The target is a TIGR03936 family radical SAM-associated protein from an Omnitrophica bacterium. Its site spans helices and loops, with a hydrophobic patch and an arginine-rich stretch, and the design facing it is an 82-residue minibinder.

Target sequence: MKYSAVIRFKKTGMMRYISHLDLLRLFQRASRRAGLPLFLTEGFNPHPKIKIEPALKLGLEADDLRAEITLTQYILPKDVSEKLGKELPRGIEITEVEGDKSRYEKRDNS

Starting binder: MTLKEIAEKRVKELAKELQKEYPKLPGVDIKYKDVKDPKVDLAVFLVTFYDPEDPDESDAESYVFVFTKKNGKVYVEYQKVN

This is the structural model for those sequences.
């Protein structure tokens, strides 16, 4: 089963200097450390399925970026925000989390 | 010497000191990030400490290092990315 968590966040300070790929890796590591029930991609090197948009212009801060994390279990947006927020570095601040539970309501919650 | 060349030497020294915080992560990767800012002379590096026995790992620790040059003087800031 698949669930979606959509995270809105700010990117400020020194984080304006990391690349889009670096930001993706940052979220992959943070979400693993947060203990989120991550959906892993198929293949020899499975990794968390995470999409971040848009790709930022270099050196600019941003007020509203979007990360979509695919999960294997539904988690309340509040709990996603709390767990993930503890693992994000200074300069990456969550402003909102939305869940899309209705798309994946039949998922096994193990 | 260019800022990039100065920063390459200094980031290696700083990374060695920082690595002491991570005895379980003996691998060190230092990547120059081709990051430009029209207003600031800068050089950016991503330093990652990792376990060579597990190189694709969630346990790696990364830092962004930003060197800037102002009035002939070189400054550095670094921060855990994670």

At the outset, the binder's strands cover target Met14, Tyr17 and Ile18, while the loop leading into its third strand meets target Arg33. All structures and binding outcomes here are computed estimates, and none has been measured. Each mutant is built on and compared with the reference, the best design so far.

Q: Will D56N let the binder engage the target more strongly?

A: No, predicted binding is about as strong. Binder loop residue Asp56 grazes target Arg32 and Asn45, and asparagine only grazes Arg32, so the charge seems to contribute little. The starting design remains the reference.

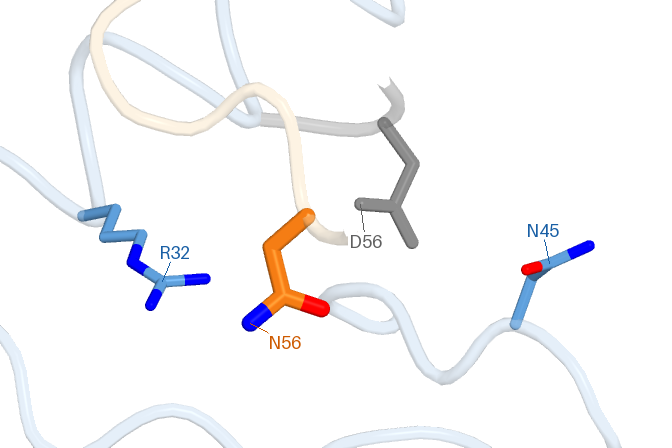
D56N near target Arg32 and Asn45, with the old side chain gray, the new one orange and target residues blue. Only one of the repeated predictions is pictured each time, with dashes for its possible hydrogen bonds; the text counts only contacts that most of the models share.

Q: True or false: E57V/V81A would outperform the reference in binding the target.

A: False, the two are predicted to tie, so the reference stays. Binder position 57 skims target Arg29 either way. Ala81 trades valine's packing against target Leu26 for glancing contacts with Met15, Leu26 and Pro89.

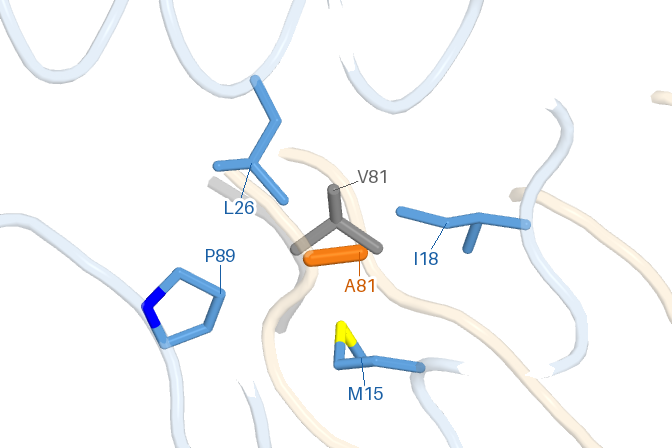
V81A with target Met15, Ile18, Leu26 and Pro89.

Q: What is your verdict on V81L: a help, a hindrance, or neither for binding?

A: Neither, in the prediction. The longer loop side chain reaches target Met15 and Ile18 as well as Leu26, but the extra hydrophobic contact brings no evident gain. Val81 stays.

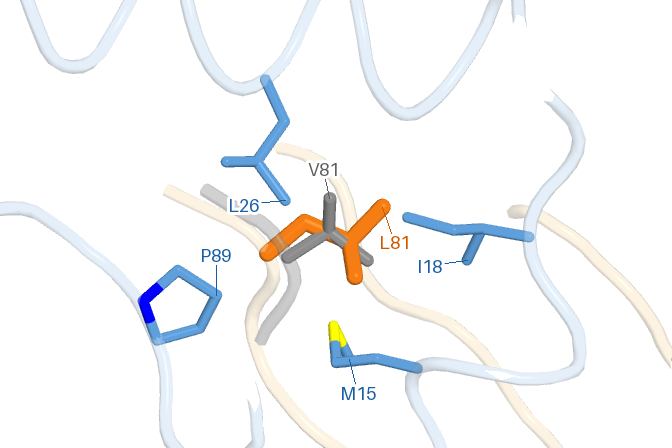
V81L with target Met15, Ile18, Leu26 and Pro89.

Q: Will E57L/E61Y make the binder hold the target more strongly?

A: Yes, more strongly, as modelled. Binder position 57 goes from brushing target Arg29 to hydrogen bonding it through the backbone. On the third strand, Tyr61 rests against target Arg33, replacing glutamate's salt bridge. An aromatic ring can suit arginine's flat charged group, although either mutation could be responsible. Both enter the reference.

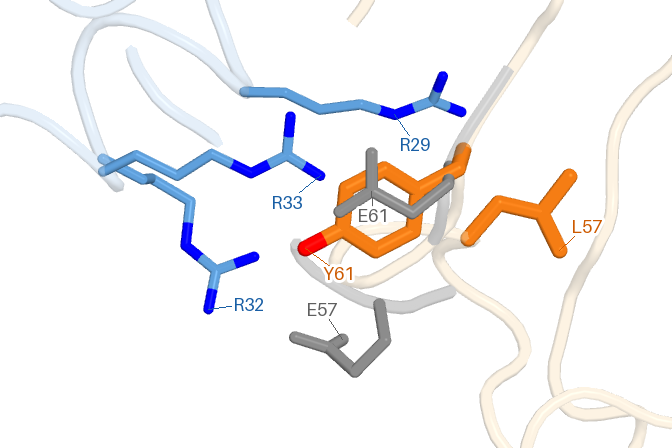
E57L/E61Y with target Arg29, Arg32 and Arg33.

Q: True or false: K33V/A60V/Y61T would bind better than the reference.

A: False, it is predicted to underperform and is dropped. Binder Val33 touches target Leu58 but gives up lysine's salt bridge to Asp22, which binder Lys31 takes over. Val60 exchanges a backbone hydrogen bond to target Arg33 for packing against Arg29, Thr61 leaves Arg33, and binder Ser62 loses its bond to Arg29. A poorer hold on the arginines may explain the decline.

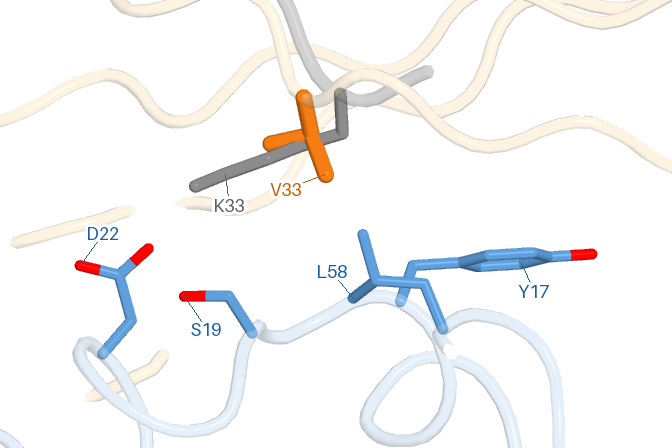
K33V with target Tyr17, Ser19, Asp22 and Leu58.

Q: Is L57N/A60G a help, a hindrance, or neither?

A: Neither for predicted binding, so the reference stands. Binder Asn57 keeps the backbone hydrogen bond to target Arg29, suggesting that leucine's side chain is dispensable. The Gly60 backbone bonds to Arg29 in addition to target Arg33, without apparent benefit.

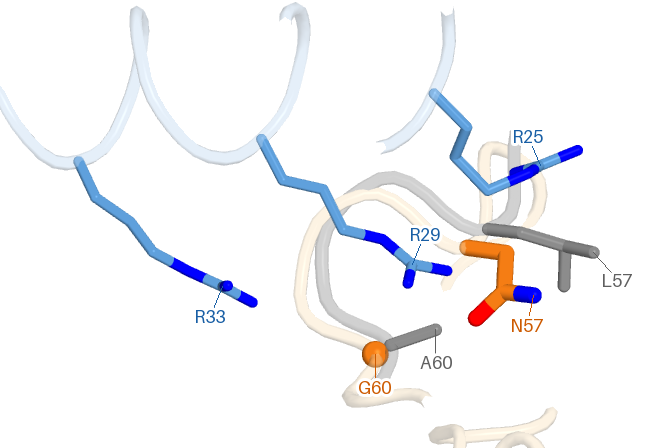
L57N/A60G with target Arg25, Arg29 and Arg33.

Q: Will A60R let the binder engage the target more strongly?

A: No, weaker binding is expected, and Ala60 stays. The backbone bond to target Arg33 survives, but the new side chain lies against target Arg29, where the positive charges probably repel.

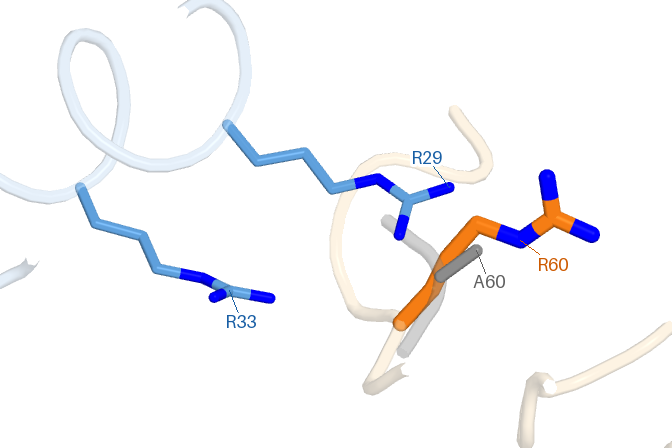
A60R with target Arg29 and Arg33.

Q: True or false: K31H would outperform the reference.

A: False, the computed result is a tie. Lys31, on the binder's first strand, sits near the similarly charged target Arg25, while histidine makes no lasting contact. Any repulsion here appears minor, and Lys31 stays.

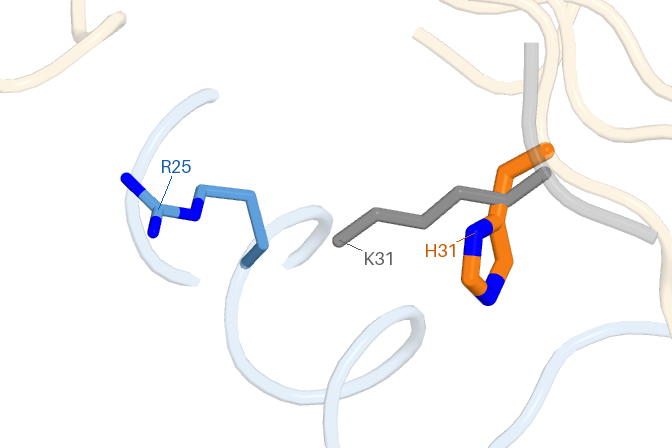
K31H with target Arg25.

Q: How would you judge N82S: a help, a hindrance, or neither?

A: A help to predicted binding, and it joins the reference. The binder's last residue keeps its backbone bond to target Arg33, and now also nestles against Leu26 and Arg29 and hydrogen bonds to the latter. The small hydroxyl side chain plausibly fits better than the amide.

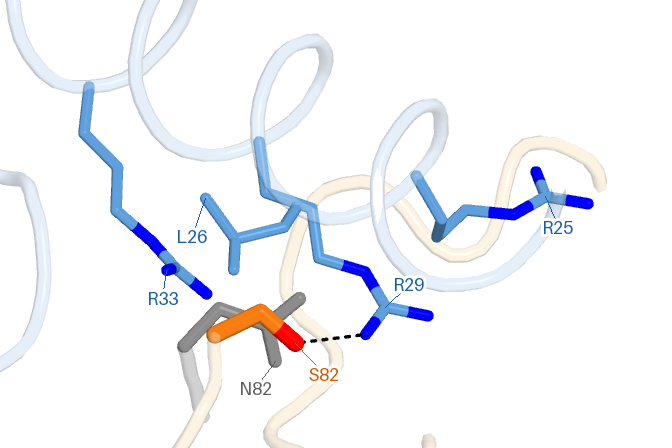
N82S with target Arg25, Leu26, Arg29 and Arg33.

Q: Will Q19H/K33H/D56N strengthen the binder's hold?

A: Yes, the modelled hold is stronger, and all three are carried forward. Binder His33 replaces the salt bridge to target Asp22 with a hydrogen bond, bonds to the Tyr17 backbone and lies against Ile18 and Leu58. A polar ring seems well matched to this mixed surface. Binder Asn56 turns faint contact into packing against target Asn45 and a bond to the Pro46 backbone. Nearby, target Arg32 gains a backbone bond from binder Ser58 and a salt bridge from Asp59. Binder helix position 19 makes no stable contact either way. D56N alone is neutral in the starting design, but the credit here cannot be divided.

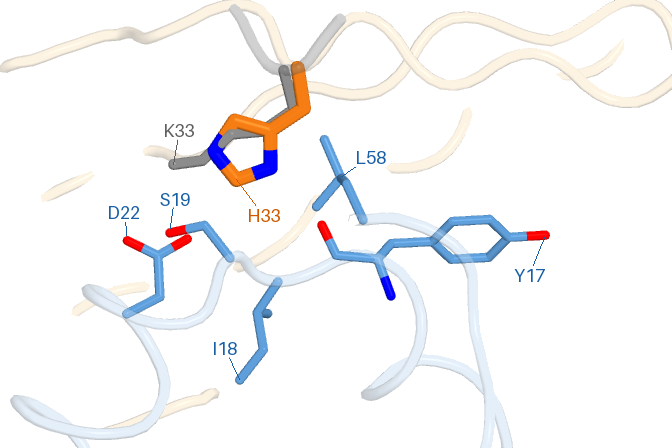
K33H with target Tyr17, Ile18, Ser19, Asp22 and Leu58.

Q: True or false: N56I would bind better than the reference.

A: False, they are expected to tie, and Asn56 stays. Isoleucine loses the bond to the target's Pro46 backbone but touches His47 as well as Asn45, which may compensate.

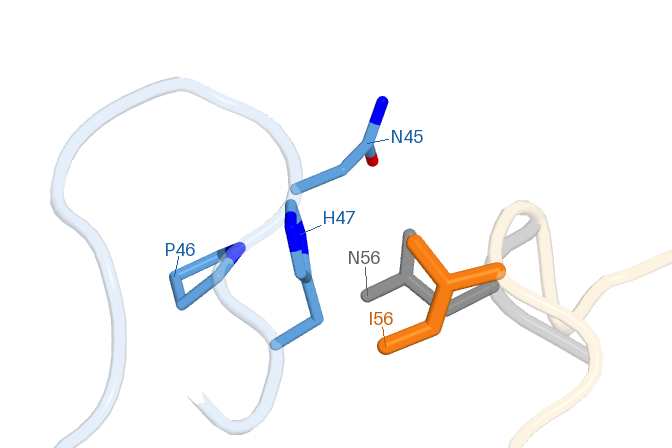
N56I with target Asn45, Pro46 and His47.

Q: Is L46N/N56Q/D59G a help, a hindrance, or neither?

A: A large hindrance, as predicted, so it is discarded. Binder Gly59 loses the salt bridge to target Arg32, and Asn46, on the second strand, hardly reaches target Asp22, where leucine rests. Bonds from binder Ser58 to Arg32 and Ser62 to Arg29 also vanish. Gln56 keeps the bond to target Pro46 and adds one to Arg32, apparently too little to offset the losses. Glycine may also loosen the loop.

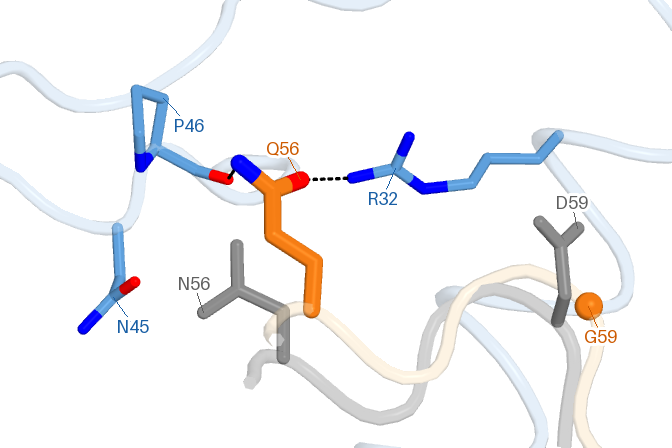
N56Q/D59G with target Arg32, Asn45 and Pro46.

Q: Will V66M let the binder engage the target more strongly?

A: No, about as strongly in the prediction, and Val66 stays. Either hydrophobic side chain on the third strand covers target Met14 and Tyr17, although with methionine, binder Gln79 loses touch with Met14.

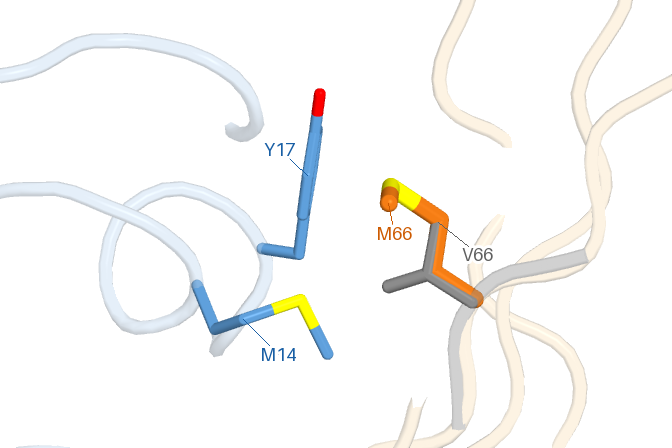
V66M with target Met14 and Tyr17.

Q: True or false: Q79E/S82A would outperform the reference.

A: False, a tie is predicted, and neither is kept. Binder Glu79 loses the bond to the target's Arg90 backbone but adds contact with Met15. Ala82 stays against target Leu26, with a backbone bond to Arg29 replacing serine's bonds to Arg29 and Arg33. Small size may matter more here than the hydroxyl.

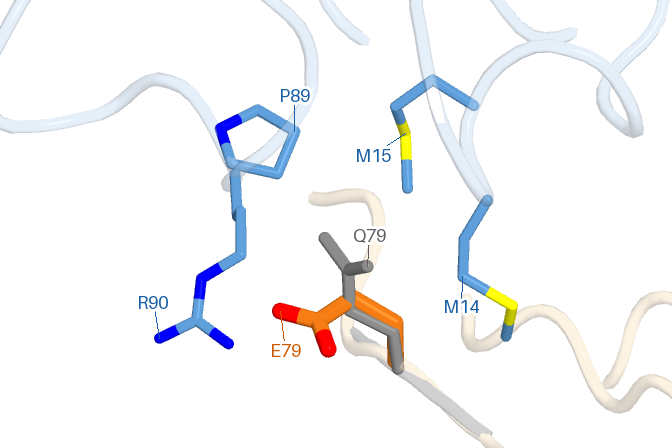
Q79E with target Met14, Met15, Pro89 and Arg90.

Q: What is your verdict on A60R/Y78V: a help, a hindrance, or neither?

A: A major hindrance to computed binding, so the reference stands. Binder Arg60 now lies against positively charged target Arg25. Binder Ser58 and Tyr61 gain bonds to target Arg29, but the loop loses links to Arg32 and Pro46, including the Asp59 salt bridge. Binder position 78 only grazes target Met14 either way. Repulsion is again plausible, though Y78V may contribute.

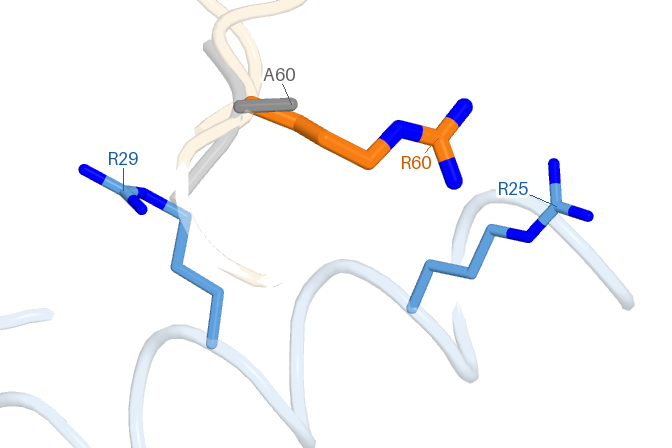
A60R with target Arg25 and Arg29.

Q: Will S58Y/S62F/V66I make the binder hold the target more strongly?

A: No, far less strongly, as modelled, and none is kept. The binder shifts on the target, and the mutated positions lose their respective contacts with target Arg32, Arg29 and the Met14 and Tyr17 patch. Binder His33 and Val35 also let go of Tyr17, while new contacts form elsewhere. The aromatic rings may be too bulky for the serines' places.

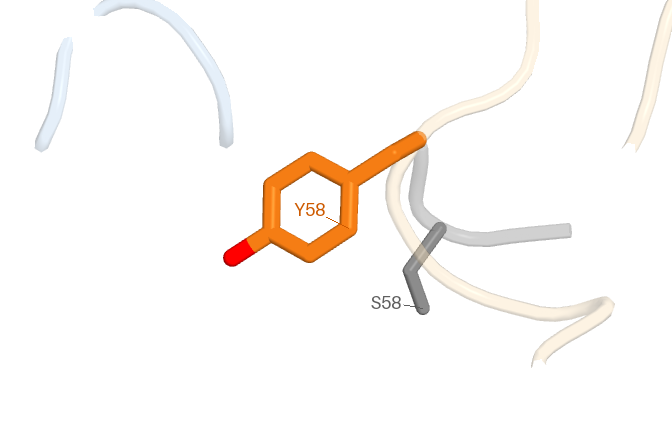
S58Y, with the old binder laid onto the new pose and no target residue close enough to draw.

Q: True or false: L42Y/V44I/D59S would bind better than the reference.

A: False, it is expected to underperform and is set aside. On the binder's second strand, Tyr42 makes fuller contact with target Tyr17 and Ile44 keeps valine's, yet binder His33 and Val35 lose theirs. Ser59 gives up the salt bridge to target Arg32, and the Ser58 bond goes too. Crowding around Tyr17, the missing charge, or both could be responsible.

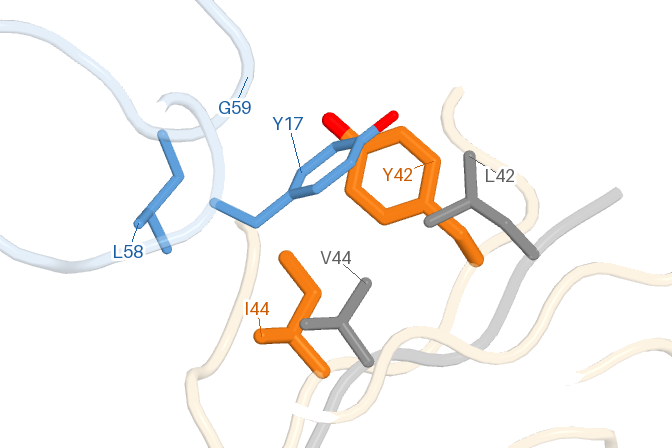
L42Y/V44I with target Tyr17, Leu58 and Gly59.

Q: Is D59E/E77Q a help, a hindrance, or neither?

A: Neither, by prediction, so the reference is unchanged. Binder Glu59 preserves the salt bridge to target Arg32. On the fourth strand, Gln77 leans on target Met14 as glutamate does, a contact that seems to need no charge.

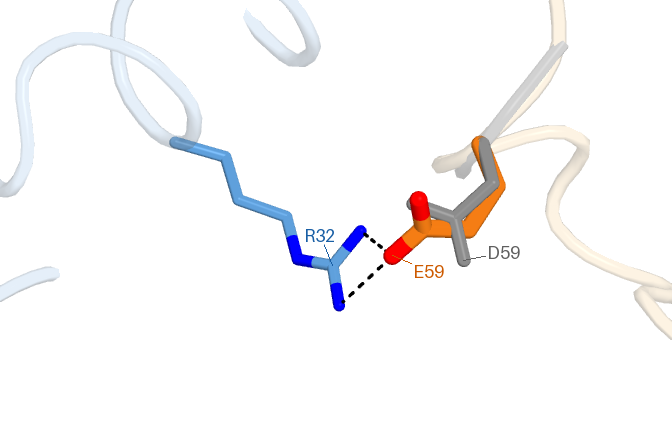
D59E with target Arg32.

Q: Will V35I/D59E/Q79T let the binder engage the target more strongly?

A: No, predicted strength is about the same, and none is adopted. Binder Ile35 keeps valine's contacts with target Tyr17 and Leu58, and Glu59 still pairs with Arg32. Thr79 stays on target Met14 without the bond to the Arg90 backbone, which again looks dispensable.

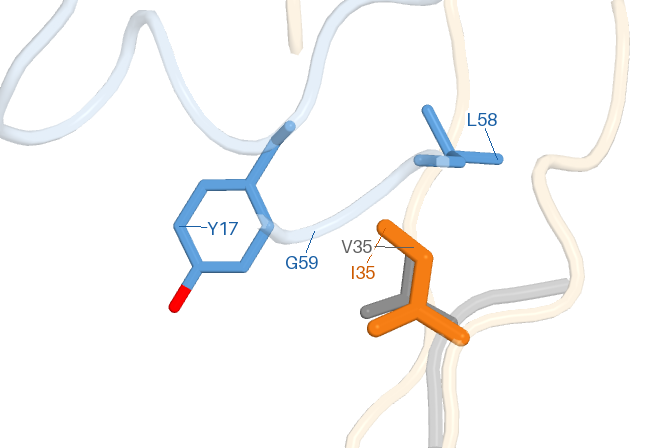
V35I with target Tyr17, Leu58 and Gly59.

The best design overall carries Q19H/K33H/D56N/E57L/E61Y/N82S. It is predicted to bind far better than the start, with a confidently modelled interface.

Final binder: MTLKEIAEKRVKELAKELHKEYPKLPGVDIKYHDVKDPKVDLAVFLVTFYDPEDPNLSDAYSYVFVFTKKNGKVYVEYQKVS

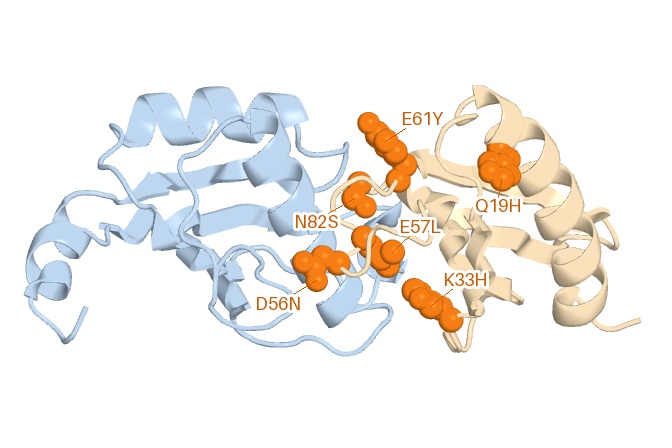
The whole final complex, with the target pale blue, the binder pale orange and side chains that differ from the start as orange spheres.

For the target's hydrophobic patch, the predictions favor modest nonpolar side chains: binder valines 35, 44, 64, 66 and 81 together cover target Met14, Met15, Tyr17, Ile18, Leu26 and Leu58, and the larger replacements tried bring no gain. At the patch's edge, the favored design has histidine at binder position 33, combining packing with hydrogen bonds, and leucine at 46 against target Asp22.

Along target Arg29, Arg32 and Arg33, the predictions favor backbone hydrogen bonds from the binder's loop, an acid at 59, small residues at 60 and 82, tyrosine at 61 and serines at 58 and 62, though several of these preferences rest on combined mutations. Binder positions 56, 57, 77 and 79 are more tolerant. For predicted binding, avoid positive charge at 60, and be wary of removing the acid at 59, placing bulky rings at 58 and 62, or crowding target Tyr17.